Designing an antibody Fv against a glutaredoxin domain-containing protein

The target was a glutaredoxin domain-containing protein from Bacillota.

Target sequence: MEKKVVVYSSESCMYCKQAKEFLKENNIPYVEKNVSTDMEARKELMAKGHMGVPVIYVDDVEMVGFDKPKLKELLGL

Starting Fv, numbered sequentially along each chain: VH: QVQLQQSGAELVKPGASVKISCKASGVTVTRYIINWVKQRPGKGLEWIGQIDPENGDTNYNGKFKGKATLTADKSSSTAYMQLSSLSSEDSAVYFCARDLDESYINAAAYWGQGTSVTVSS VL: DIQMTQTTSSLSASLGDRVTISCRASQDLLFMLNWYQQKPDGTVKLLIYYILLLHSGVPSRFSGSGSGTDYSLTISNLEQEDIATYFCQQTLGEPFTFGGGTKLEIK

Co-folded model of the target and the binder:
């Protein structure tokens, strides 16, 4: 029931804004790792082989980009 | 291959409005973001704003709020920019440009040919 | 707004030269820096994104480098088709500002 959600984002990302709005609208707590302001977040993301944002984790499941139907499914919504 | 075809040149009087179209073709991805860019003669490039045609979400450069209005028609794969209350400072070439595929990278990979707008009395 | 400065507005070089175009930002951009080429006929192409990644179809003689506030575009072995104006752009924060451009000409 309580899923751990982590969002890698940037300041200039429309899809990141949309993903965060979706999570807030559904009262899903999440940790944001903003690569625009957090060098360690940038290093983590690059080490995972990702060049762009958002990258979203629901527990250990990785979602590249914002796929609303898939995120709903992962969250049990 | 992705192509963006813009509407033709406009010669208009001060105070008028114009609406520039940007039609995307050759697109195999279902979602993309369209940016709009202004270039005055002999000048650099200015980012006007961007639109997500899927849902109409927009972001504007504050300098262009009230001047530019971005809309899109998803069914025709066409984005639009309306420029209102035209003055000589609005005379420029206007580009539309699509972000790199999958749209989670802010880099304008595909550009239209540009639309010249000339405002004269 | 984040300011982008290209102090060299025009540059002349010979065919076969190695050319470096500079771009300075008013703050650290992390990795959010693009380069564009505008040909004399007005057409615009993306060359490089994320400081150093070549867009598909861009010749390998183009390369990008830099960090913090200082960035460069390098063209090795200059060719006639490289006559163009080159713009840097930051995408760290809205509005996504461009440098003033550097016009490259062949001697």
């Amino acid at each position: 029931m309580e899923k751990k959600v982590v969002v890698y984002s940037s300041e200039s990302c429309m899809y990141c804004k949309q993903a965060k709005e979706f999570l807030k609208e559904n009262n899903i707590p999440y940790v944001e790792k903003n690569v625009s302001t957090d060098m360690e977040a940038r290093k983590e993301l690059m080490a995972k082989g990702h060049m762009g944002v958002p990258v979203i984790y629901v527990d250990d499941v990785e979602m590249v980009g914002f796929d609303k139907p898939k995120l709903k499914e992962l969250l049990g919504l | 291959q992705v192509q963006l075809q813009q509407s033709g040149a406009e010669l208009v009087k001060p105070g008028a409005s114009v609406k520039i179209s940007c039609k995307a073709s050759g697109v195999t991805v279902t979602r993309y973001i369209i940016n709009w860019v202004k270039q005055r003669p002999g000048k650099g490039l200015e980012w006007i704003g961007q639109i997500d045609p899927e849902n109409g979400d927009t972001n504007y450069n504050g300098k262009f709020k009230g001047k530019a209005t971005l809309t899109a028609d998803k069914s025709s794969s066409t984005a639009y920019m309306q420029l209102s209350s035209l003055s000589s400072e609005d005379s420029a070439v206007y580009f539309c440009a699509r972000d790199l595929d999958e749209s989670y990278i802010n880099a304008a990979a595909y550009w239209g040919q540009g639309t010249s707008v000339t405002v004269s009395s | 707004d984040i300011q982008m400065t290209q102090t060299t507005s025009s540059l002349s070089a010979s065919l076969g030269d190695r050319v470096t175009i500079s771009c300075r930002a008013s703050q650290d951009l992390l990795f959010m820096l693009n380069w564009y080429q505008q040909k004399p006929d007005g057409t615009v192409k993306l060359l490089i994104y994320y400081i150093l990644l070549l867009h598909s179809g861009v010749p390998s003689r183009f390369s990008g480098s830099g960090s913090g506030t200082d960035y460069s575009l390098t063209i090795s072995n200059l060719e006639q088709e490289d006559i163009a104006t080159y713009f840097c752009q930051q995408t760290l924060g809205e509005p996504f500002t461009f440098g003033g451009g550097t016009k490259l000409e062949i001697k």

All structures and outcomes described here were computed, and none was verified by measurement.

The first design combined heavy I33L with light L30F, and in the model it appeared to bind the target better. Heavy Leu33 lay against target Met14 and Tyr15, as isoleucine had. Light Leu30 had touched only target Ser36, whereas the larger phenylalanine also reached Val35 and Arg42. That broader packing was a plausible source of the gain, although neither substitution was tested alone. Both entered the baseline, the best design so far, on which the next was built.

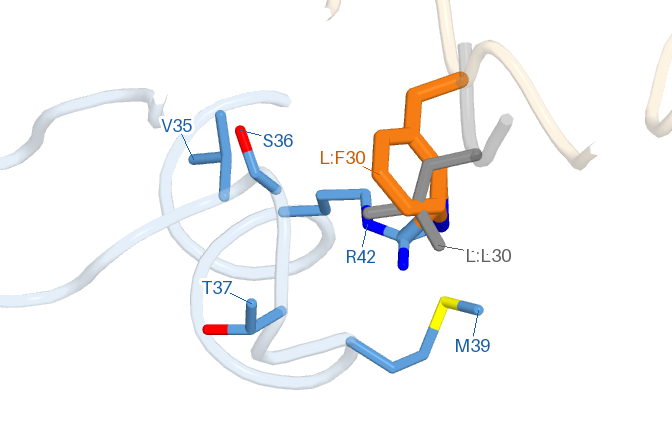
Light L30F is shown near target Val35, Ser36 and Arg42, with the old side chain gray, the new one orange and target residues blue. In every panel, a dashed line is a polar contact in that particular model; the text follows the consensus of the predictions, so the two can differ.

With heavy S103G and light L92I, recognition of the target was predicted to continue about unaltered. Heavy residue 103 only grazed target Val53 in either form. Light Ile92 kept leucine's contact with target Ser36 and added a hydrogen bond from its backbone to target Ser12, to no evident benefit. Neither substitution was kept.

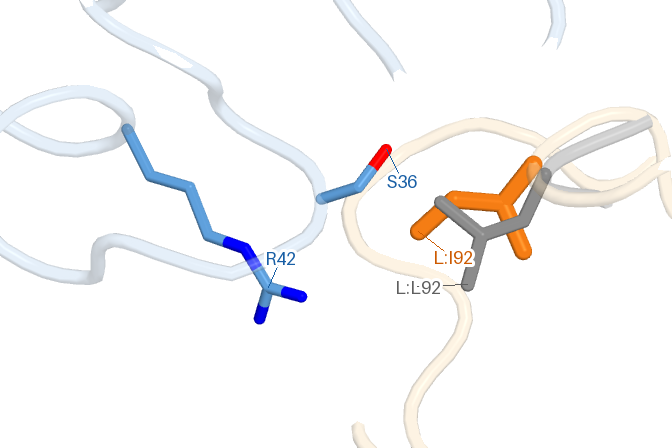
Light L92I is shown with target Ser36 and Arg42.

Heavy Q50W brought a large loss in predicted affinity. The glutamine, in CDR-H2, had rested against target Met14. With tryptophan the complex could not be modelled reliably, so a lack of room for the bulky ring was only a possible explanation. The baseline stood.

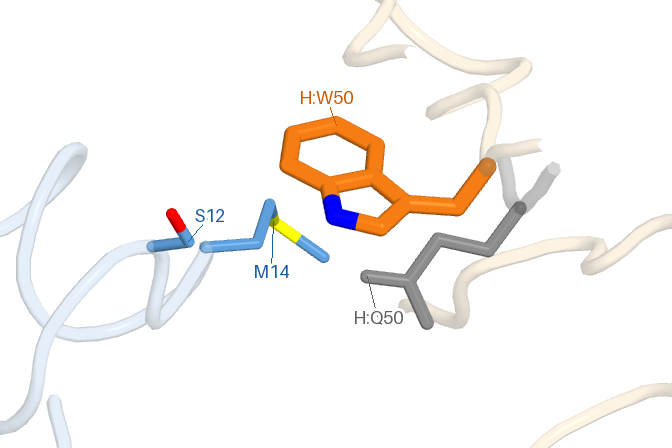
Heavy Q50W is shown with target Ser12 and Met14.

In the model, heavy L33K appeared to leave the antibody worse at binding. Lysine still touched target Met14 and Tyr15, so the contacts alone did not explain the loss. Placing a charge against these largely nonpolar side chains probably carried a cost in shedding water that leucine avoided. Leucine was retained.

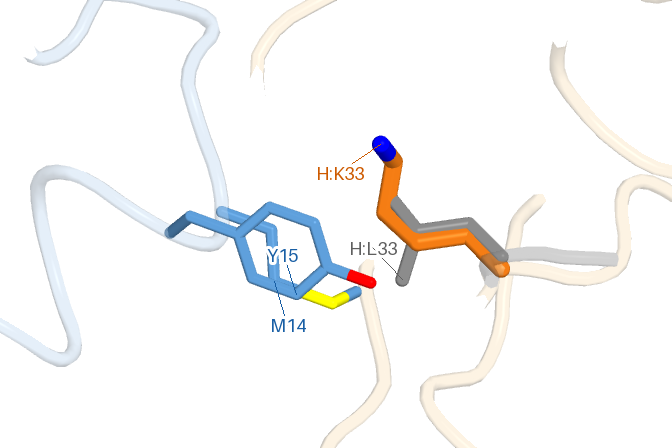
Heavy L33K is shown with target Met14 and Tyr15.

When heavy L33P, light F31L and light L92F were made together, predicted recognition deteriorated. Heavy Pro33 preserved the contacts with target Met14 and Tyr15, and light Phe92 added contacts with target Arg42 and Ser12. However, the smaller light Leu31 lost target Met46 while keeping Met51, heavy Arg31 and Asn59 lost their packing, and heavy Asp57 came near the like charge of target Glu21. These costs may have outweighed the new contacts, and the design was dropped.

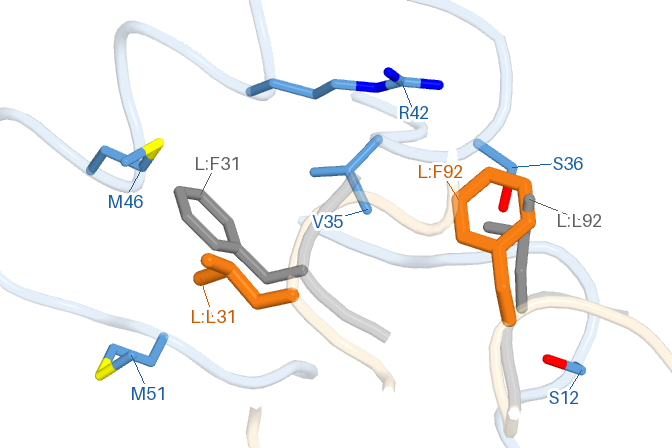
Light L92F and F31L are shown with target Ser12, Ser36, Arg42, Met46 and Met51.

For heavy N59W, the computed result was a large loss in affinity. The asparagine had lain against target Met14 and hydrogen-bonded to Lys17. Tryptophan could hardly imitate that small amide, but without a trustworthy structure the cause remained uncertain. Asparagine stayed.

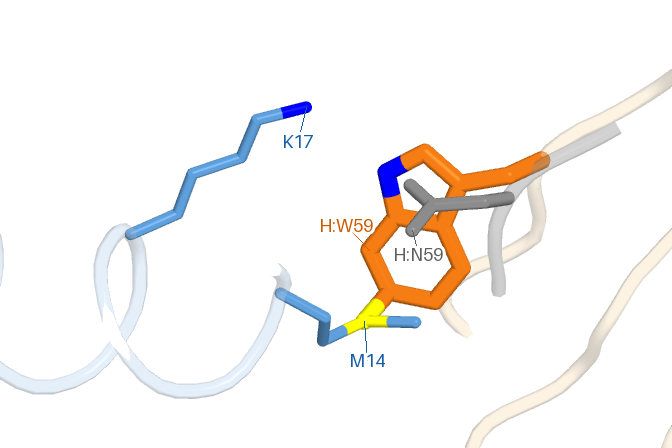
Heavy N59W is shown with target Met14 and Lys17.

Heavy E102P with light E94D appeared to improve binding in the model. Heavy Glu102 had made no lasting contact, whereas proline settled against target Tyr15 and hydrogen-bonded to it through the backbone. Proline may also have stiffened CDR-H3. Light Asp94 bonded to target Ser12 through its side chain, where glutamate had used its backbone, although it sat near the like charge of target Glu11. The pair joined the baseline, with the credit unresolved.

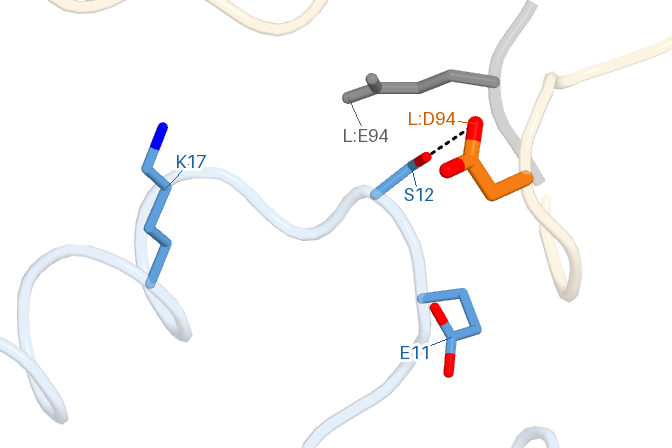
Light E94D is shown with target Glu11, Ser12 and Lys17.

With heavy L33M, heavy P102F and light D94H, recognition was expected to deteriorate sharply. Heavy Met33 kept leucine's partners, and light His94 still engaged target Ser12, now bonding to its backbone. Heavy Phe102 lost proline's hold on target Tyr15, a likely contributor that was not isolated. All three were discarded.

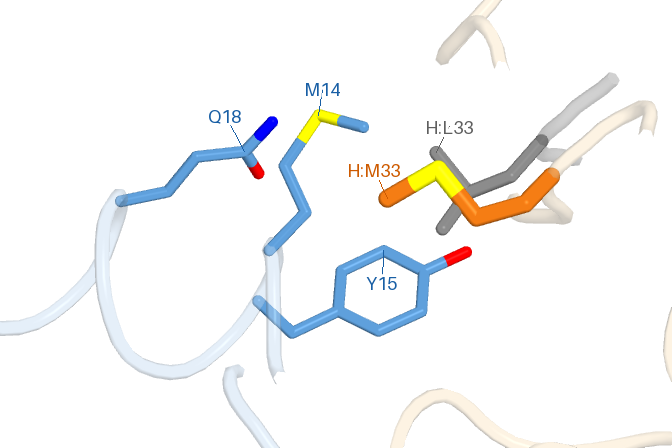
Heavy L33M is shown with target Met14, Tyr15 and Gln18.

The design carrying heavy D52G and light F31W showed a large loss in predicted affinity. Heavy Asp52 had hydrogen-bonded to target Gln18, and light Phe31 had leaned on target Met51. Glycine removed the bonding side chain and tryptophan added bulk, but no dependable pose emerged to show which mattered. The baseline was unchanged.

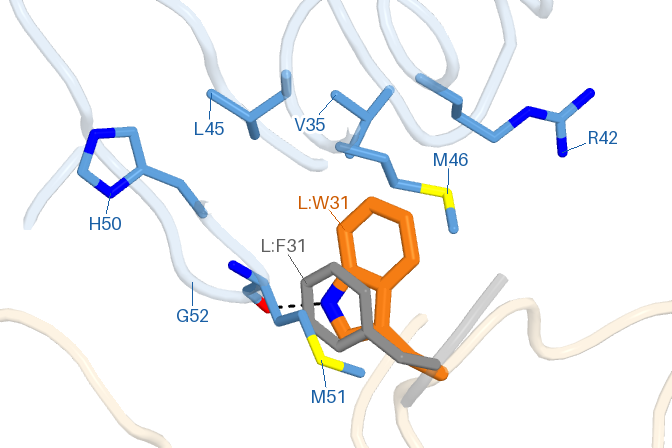
Light F31W is shown with target Val35, Arg42, Met46 and Met51.

Heavy D52E with heavy D57N appeared to weaken modelled binding. The longer heavy Glu52 kept the bond to target Gln18 and also reached Tyr15. Heavy Asn57 removed a charge near target Glu21, but it only brushed Met14 and Gln18, where aspartate had packed and hydrogen-bonded. Even conservative substitutions thus seemed able to upset the geometry around target Gln18, and both aspartates were retained.

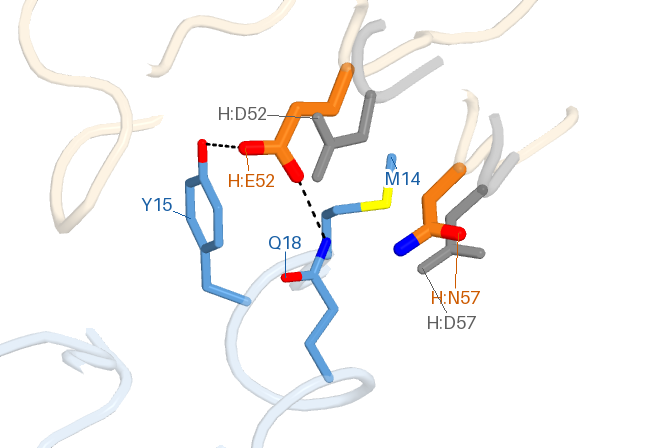
Heavy D52E and D57N are shown with target Met14, Tyr15 and Gln18.

Once heavy Y104W and light D94I were introduced, predicted recognition declined. Tryptophan covered target Gly52 and Val64, as tyrosine had. Light Ile94 removed the like-charge pairing with target Glu11 but could not form aspartate's side-chain hydrogen bond to Ser12. A nonpolar residue may have suited that polar loop poorly, though the larger ring could also have contributed. Neither was kept.

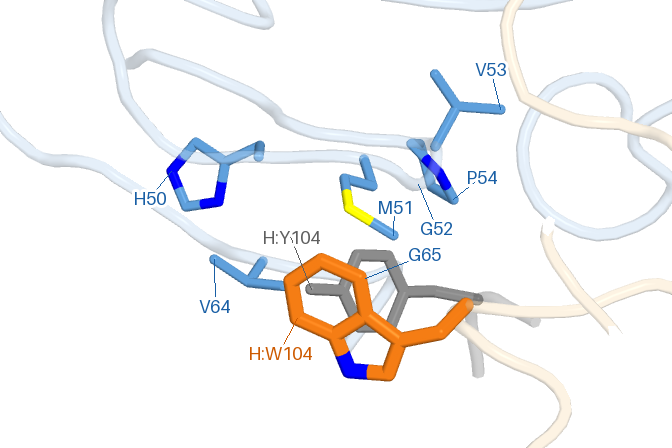
Heavy Y104W is shown with target Gly52, Val53 and Val64.

Heavy L33I with light F30N gave a large drop in computed affinity. The restored isoleucine had the same partners as leucine. Light Phe30 had by now spread across target Val35, Arg42, Leu45 and Met46, whereas asparagine reached only Arg42. This suggested that the mostly hydrophobic patch needed a large nonpolar cover. The design was set aside.

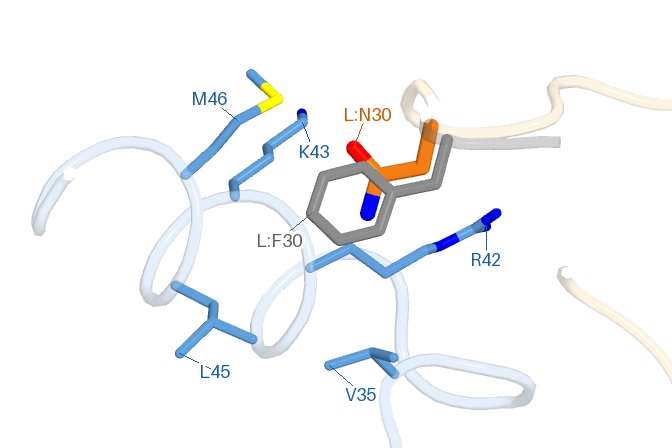
Light F30N is shown with target Val35, Arg42, Leu45 and Met46.

In the model, light G93Y appeared to leave the antibody better at binding. Glycine, in CDR-L3, had only skimmed target Glu11 and Ser12. Tyrosine supplied a ring to lie against target Ser36 and a hydroxyl to hydrogen-bond with Arg42. Next door, light Asp94 exchanged its like-charge approach to target Glu11 for a hydrogen bond from its own backbone. Made alone, this substitution could take the credit, and it entered the baseline.

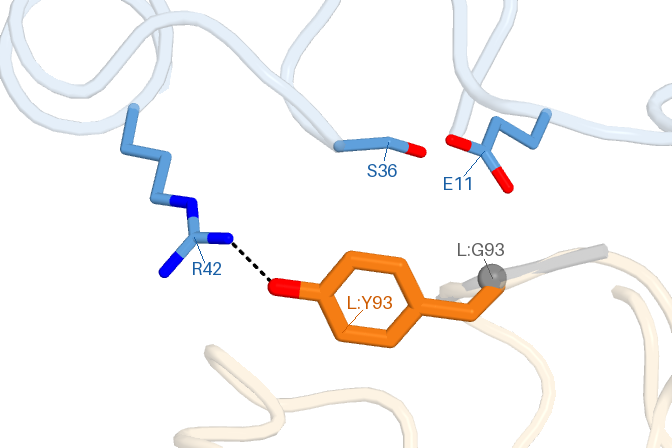
Light G93Y is shown with target Glu11, Ser36 and Arg42.

With heavy Y104F and light Y93W, recognition was predicted to become far worse. Heavy Tyr104 had lain along target Met51, Gly52, Val53 and Val64 and hydrogen-bonded to the target backbone, while phenylalanine held no stable contact. Light Trp93 still packed but lost the bond to target Arg42. Each substitution removed a tyrosine hydroxyl, and either loss could have mattered. Both tyrosines stayed.

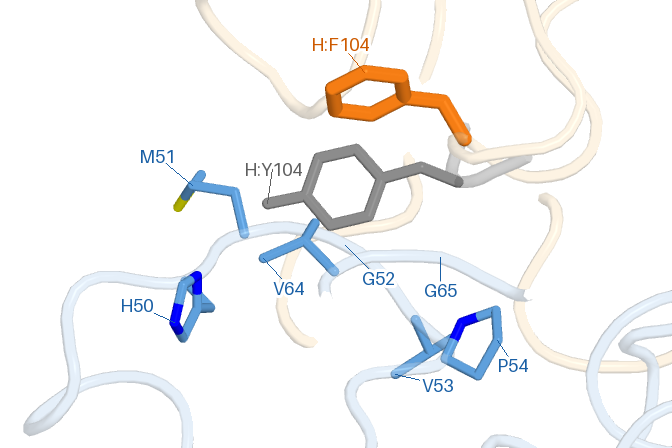
Heavy Y104F is shown with target Met51, Gly52, Val53 and Val64.

Combining heavy R31T, light Y93R and light D94N produced a large loss in predicted affinity. The short heavy Thr31 gave up arginine's packing against target Tyr15 and its bond to Gln18. Light Arg93 made only glancing contacts, perhaps repelled by target Arg42, and the backbone bond of light residue 94 moved from target Glu11 to Ser12. None was carried forward.

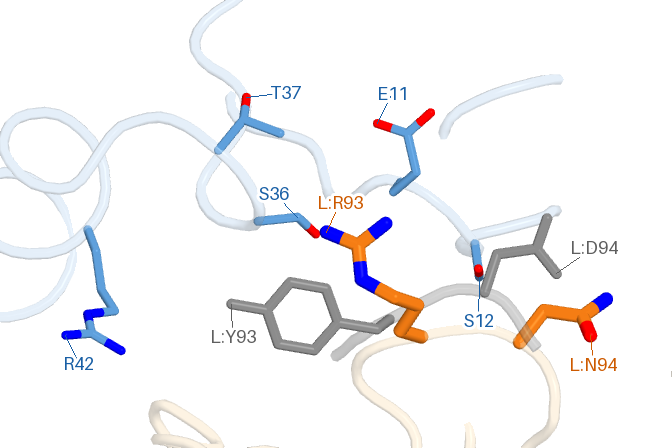
Light Y93R and D94N are shown with target Glu11, Ser12, Ser36 and Arg42.

Light F30L, Y93Q and F96Y together appeared to make modelled binding much weaker. Light Leu30 fell short of target Leu45 and Met46, and light Gln93 lost tyrosine's contacts with target Ser36 and Arg42. Light Tyr96 hydrogen-bonded to target Ser12, where phenylalanine had only packed, but this apparently could not offset the loss of two rings. The baseline held.

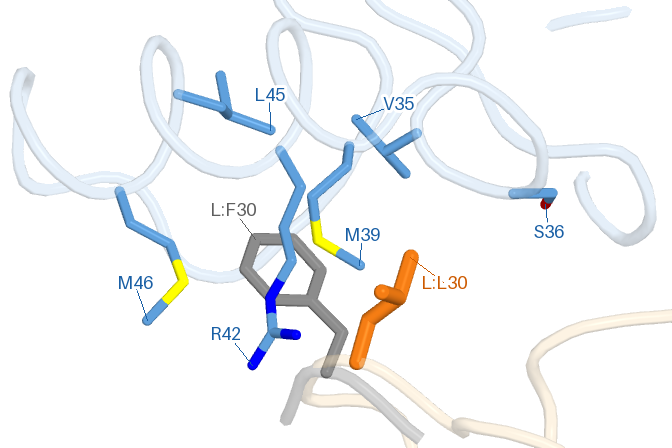
Light F30L is shown with target Val35, Ser36, Arg42, Leu45 and Met46.

After heavy I105P, recognition was expected to remain about the same. Isoleucine had lacked a steady partner, and proline reached target Tyr15. Meanwhile, heavy Arg31 let go of target Tyr15 and Gln18, so gains and losses may have cancelled. Isoleucine was retained.

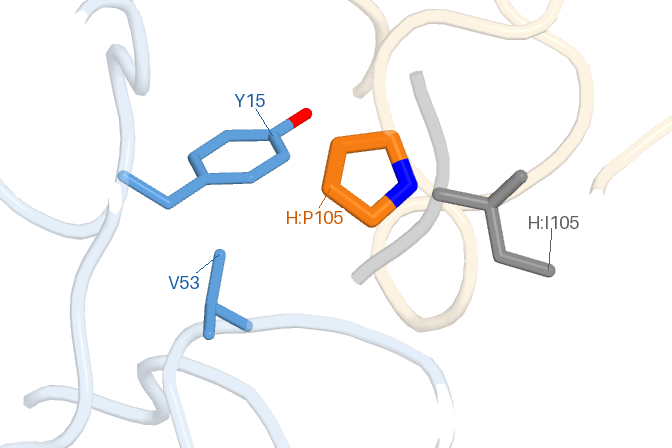
Heavy I105P is shown with target Tyr15 and Val53.

The design with heavy S103N, heavy A107I and light F96W showed a gain in predicted affinity. Heavy Ser103 had hardly met the target, whereas asparagine packed against target Phe66, hydrogen-bonded to its backbone and used its own backbone to bond with target Tyr15. Heavy Asp99 and Asn106 also engaged that tyrosine, though heavy Pro102 no longer packed against it. Light Trp96 replaced packing against target Ser12 with a hydrogen bond, and heavy residue 107 had no steady contact in either form. The richer polar network plausibly helped, but no substitution was isolated. All three were kept.

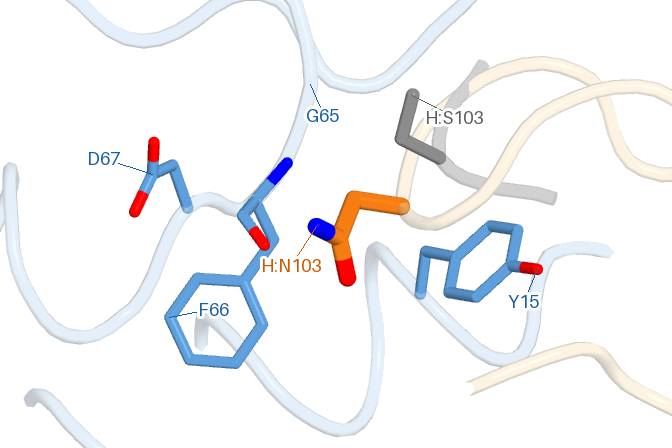
Heavy S103N is shown with target Tyr15, Gly65, Phe66 and Asp67.

That design was the best overall. It had a confidently modelled interface and was predicted to bind far better than the start. It carried heavy I33L, E102P, S103N and A107I, with light L30F, G93Y, E94D and F96W.

Final sequence: VH: QVQLQQSGAELVKPGASVKISCKASGVTVTRYLINWVKQRPGKGLEWIGQIDPENGDTNYNGKFKGKATLTADKSSSTAYMQLSSLSSEDSAVYFCARDLDPNYINIAAYWGQGTSVTVSS VL: DIQMTQTTSSLSASLGDRVTISCRASQDLFFMLNWYQQKPDGTVKLLIYYILLLHSGVPSRFSGSGSGTDYSLTISNLEQEDIATYFCQQTLYDPWTFGGGTKLEIK

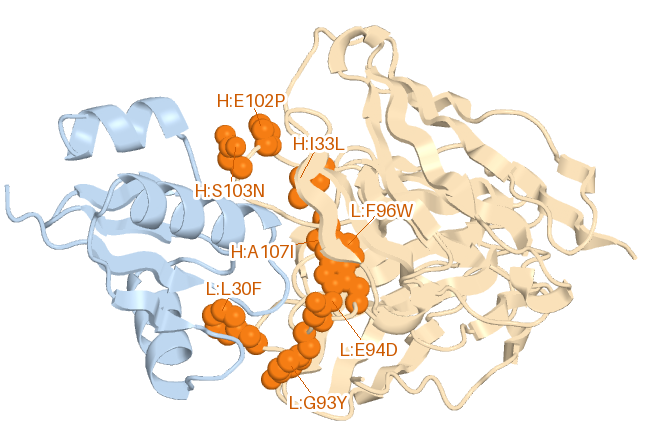
The final complex is shown with the target pale blue, the binder pale orange and the side chains that differ from the start as orange spheres.

On the light chain, the predictions favored aromatic cover for the target's hydrophobic patch, with Phe30 over target Val35, Arg42, Leu45 and Met46, and Phe31 over target Met46 and Met51. The clearest single gain came from light Tyr93, which both packed against target Ser36 and bonded to Arg42. Beside target Glu11 and Ser12, the favored designs carried light Asp94 and later Trp96, though these were tested only in combinations.

On the heavy chain, they favored a nonpolar Leu33 against target Met14 and Tyr15, and hydrogen-bonding Arg31, Asp52 and Asp57 around target Gln18. In CDR-H3, again on evidence from combinations, they favored Pro102, a polar Asn103 to meet the backbone of target Phe66, and Tyr104, with its hydroxyl, along target Gly52 and Val53.

The predictions disfavored tryptophan at heavy 50 or 59 and lysine at heavy 33, as well as designs that shrank light Phe30 or replaced light Tyr93 or heavy Tyr104. Added contacts were not enough in themselves, and the favored designs extended the interface while keeping these anchors in place.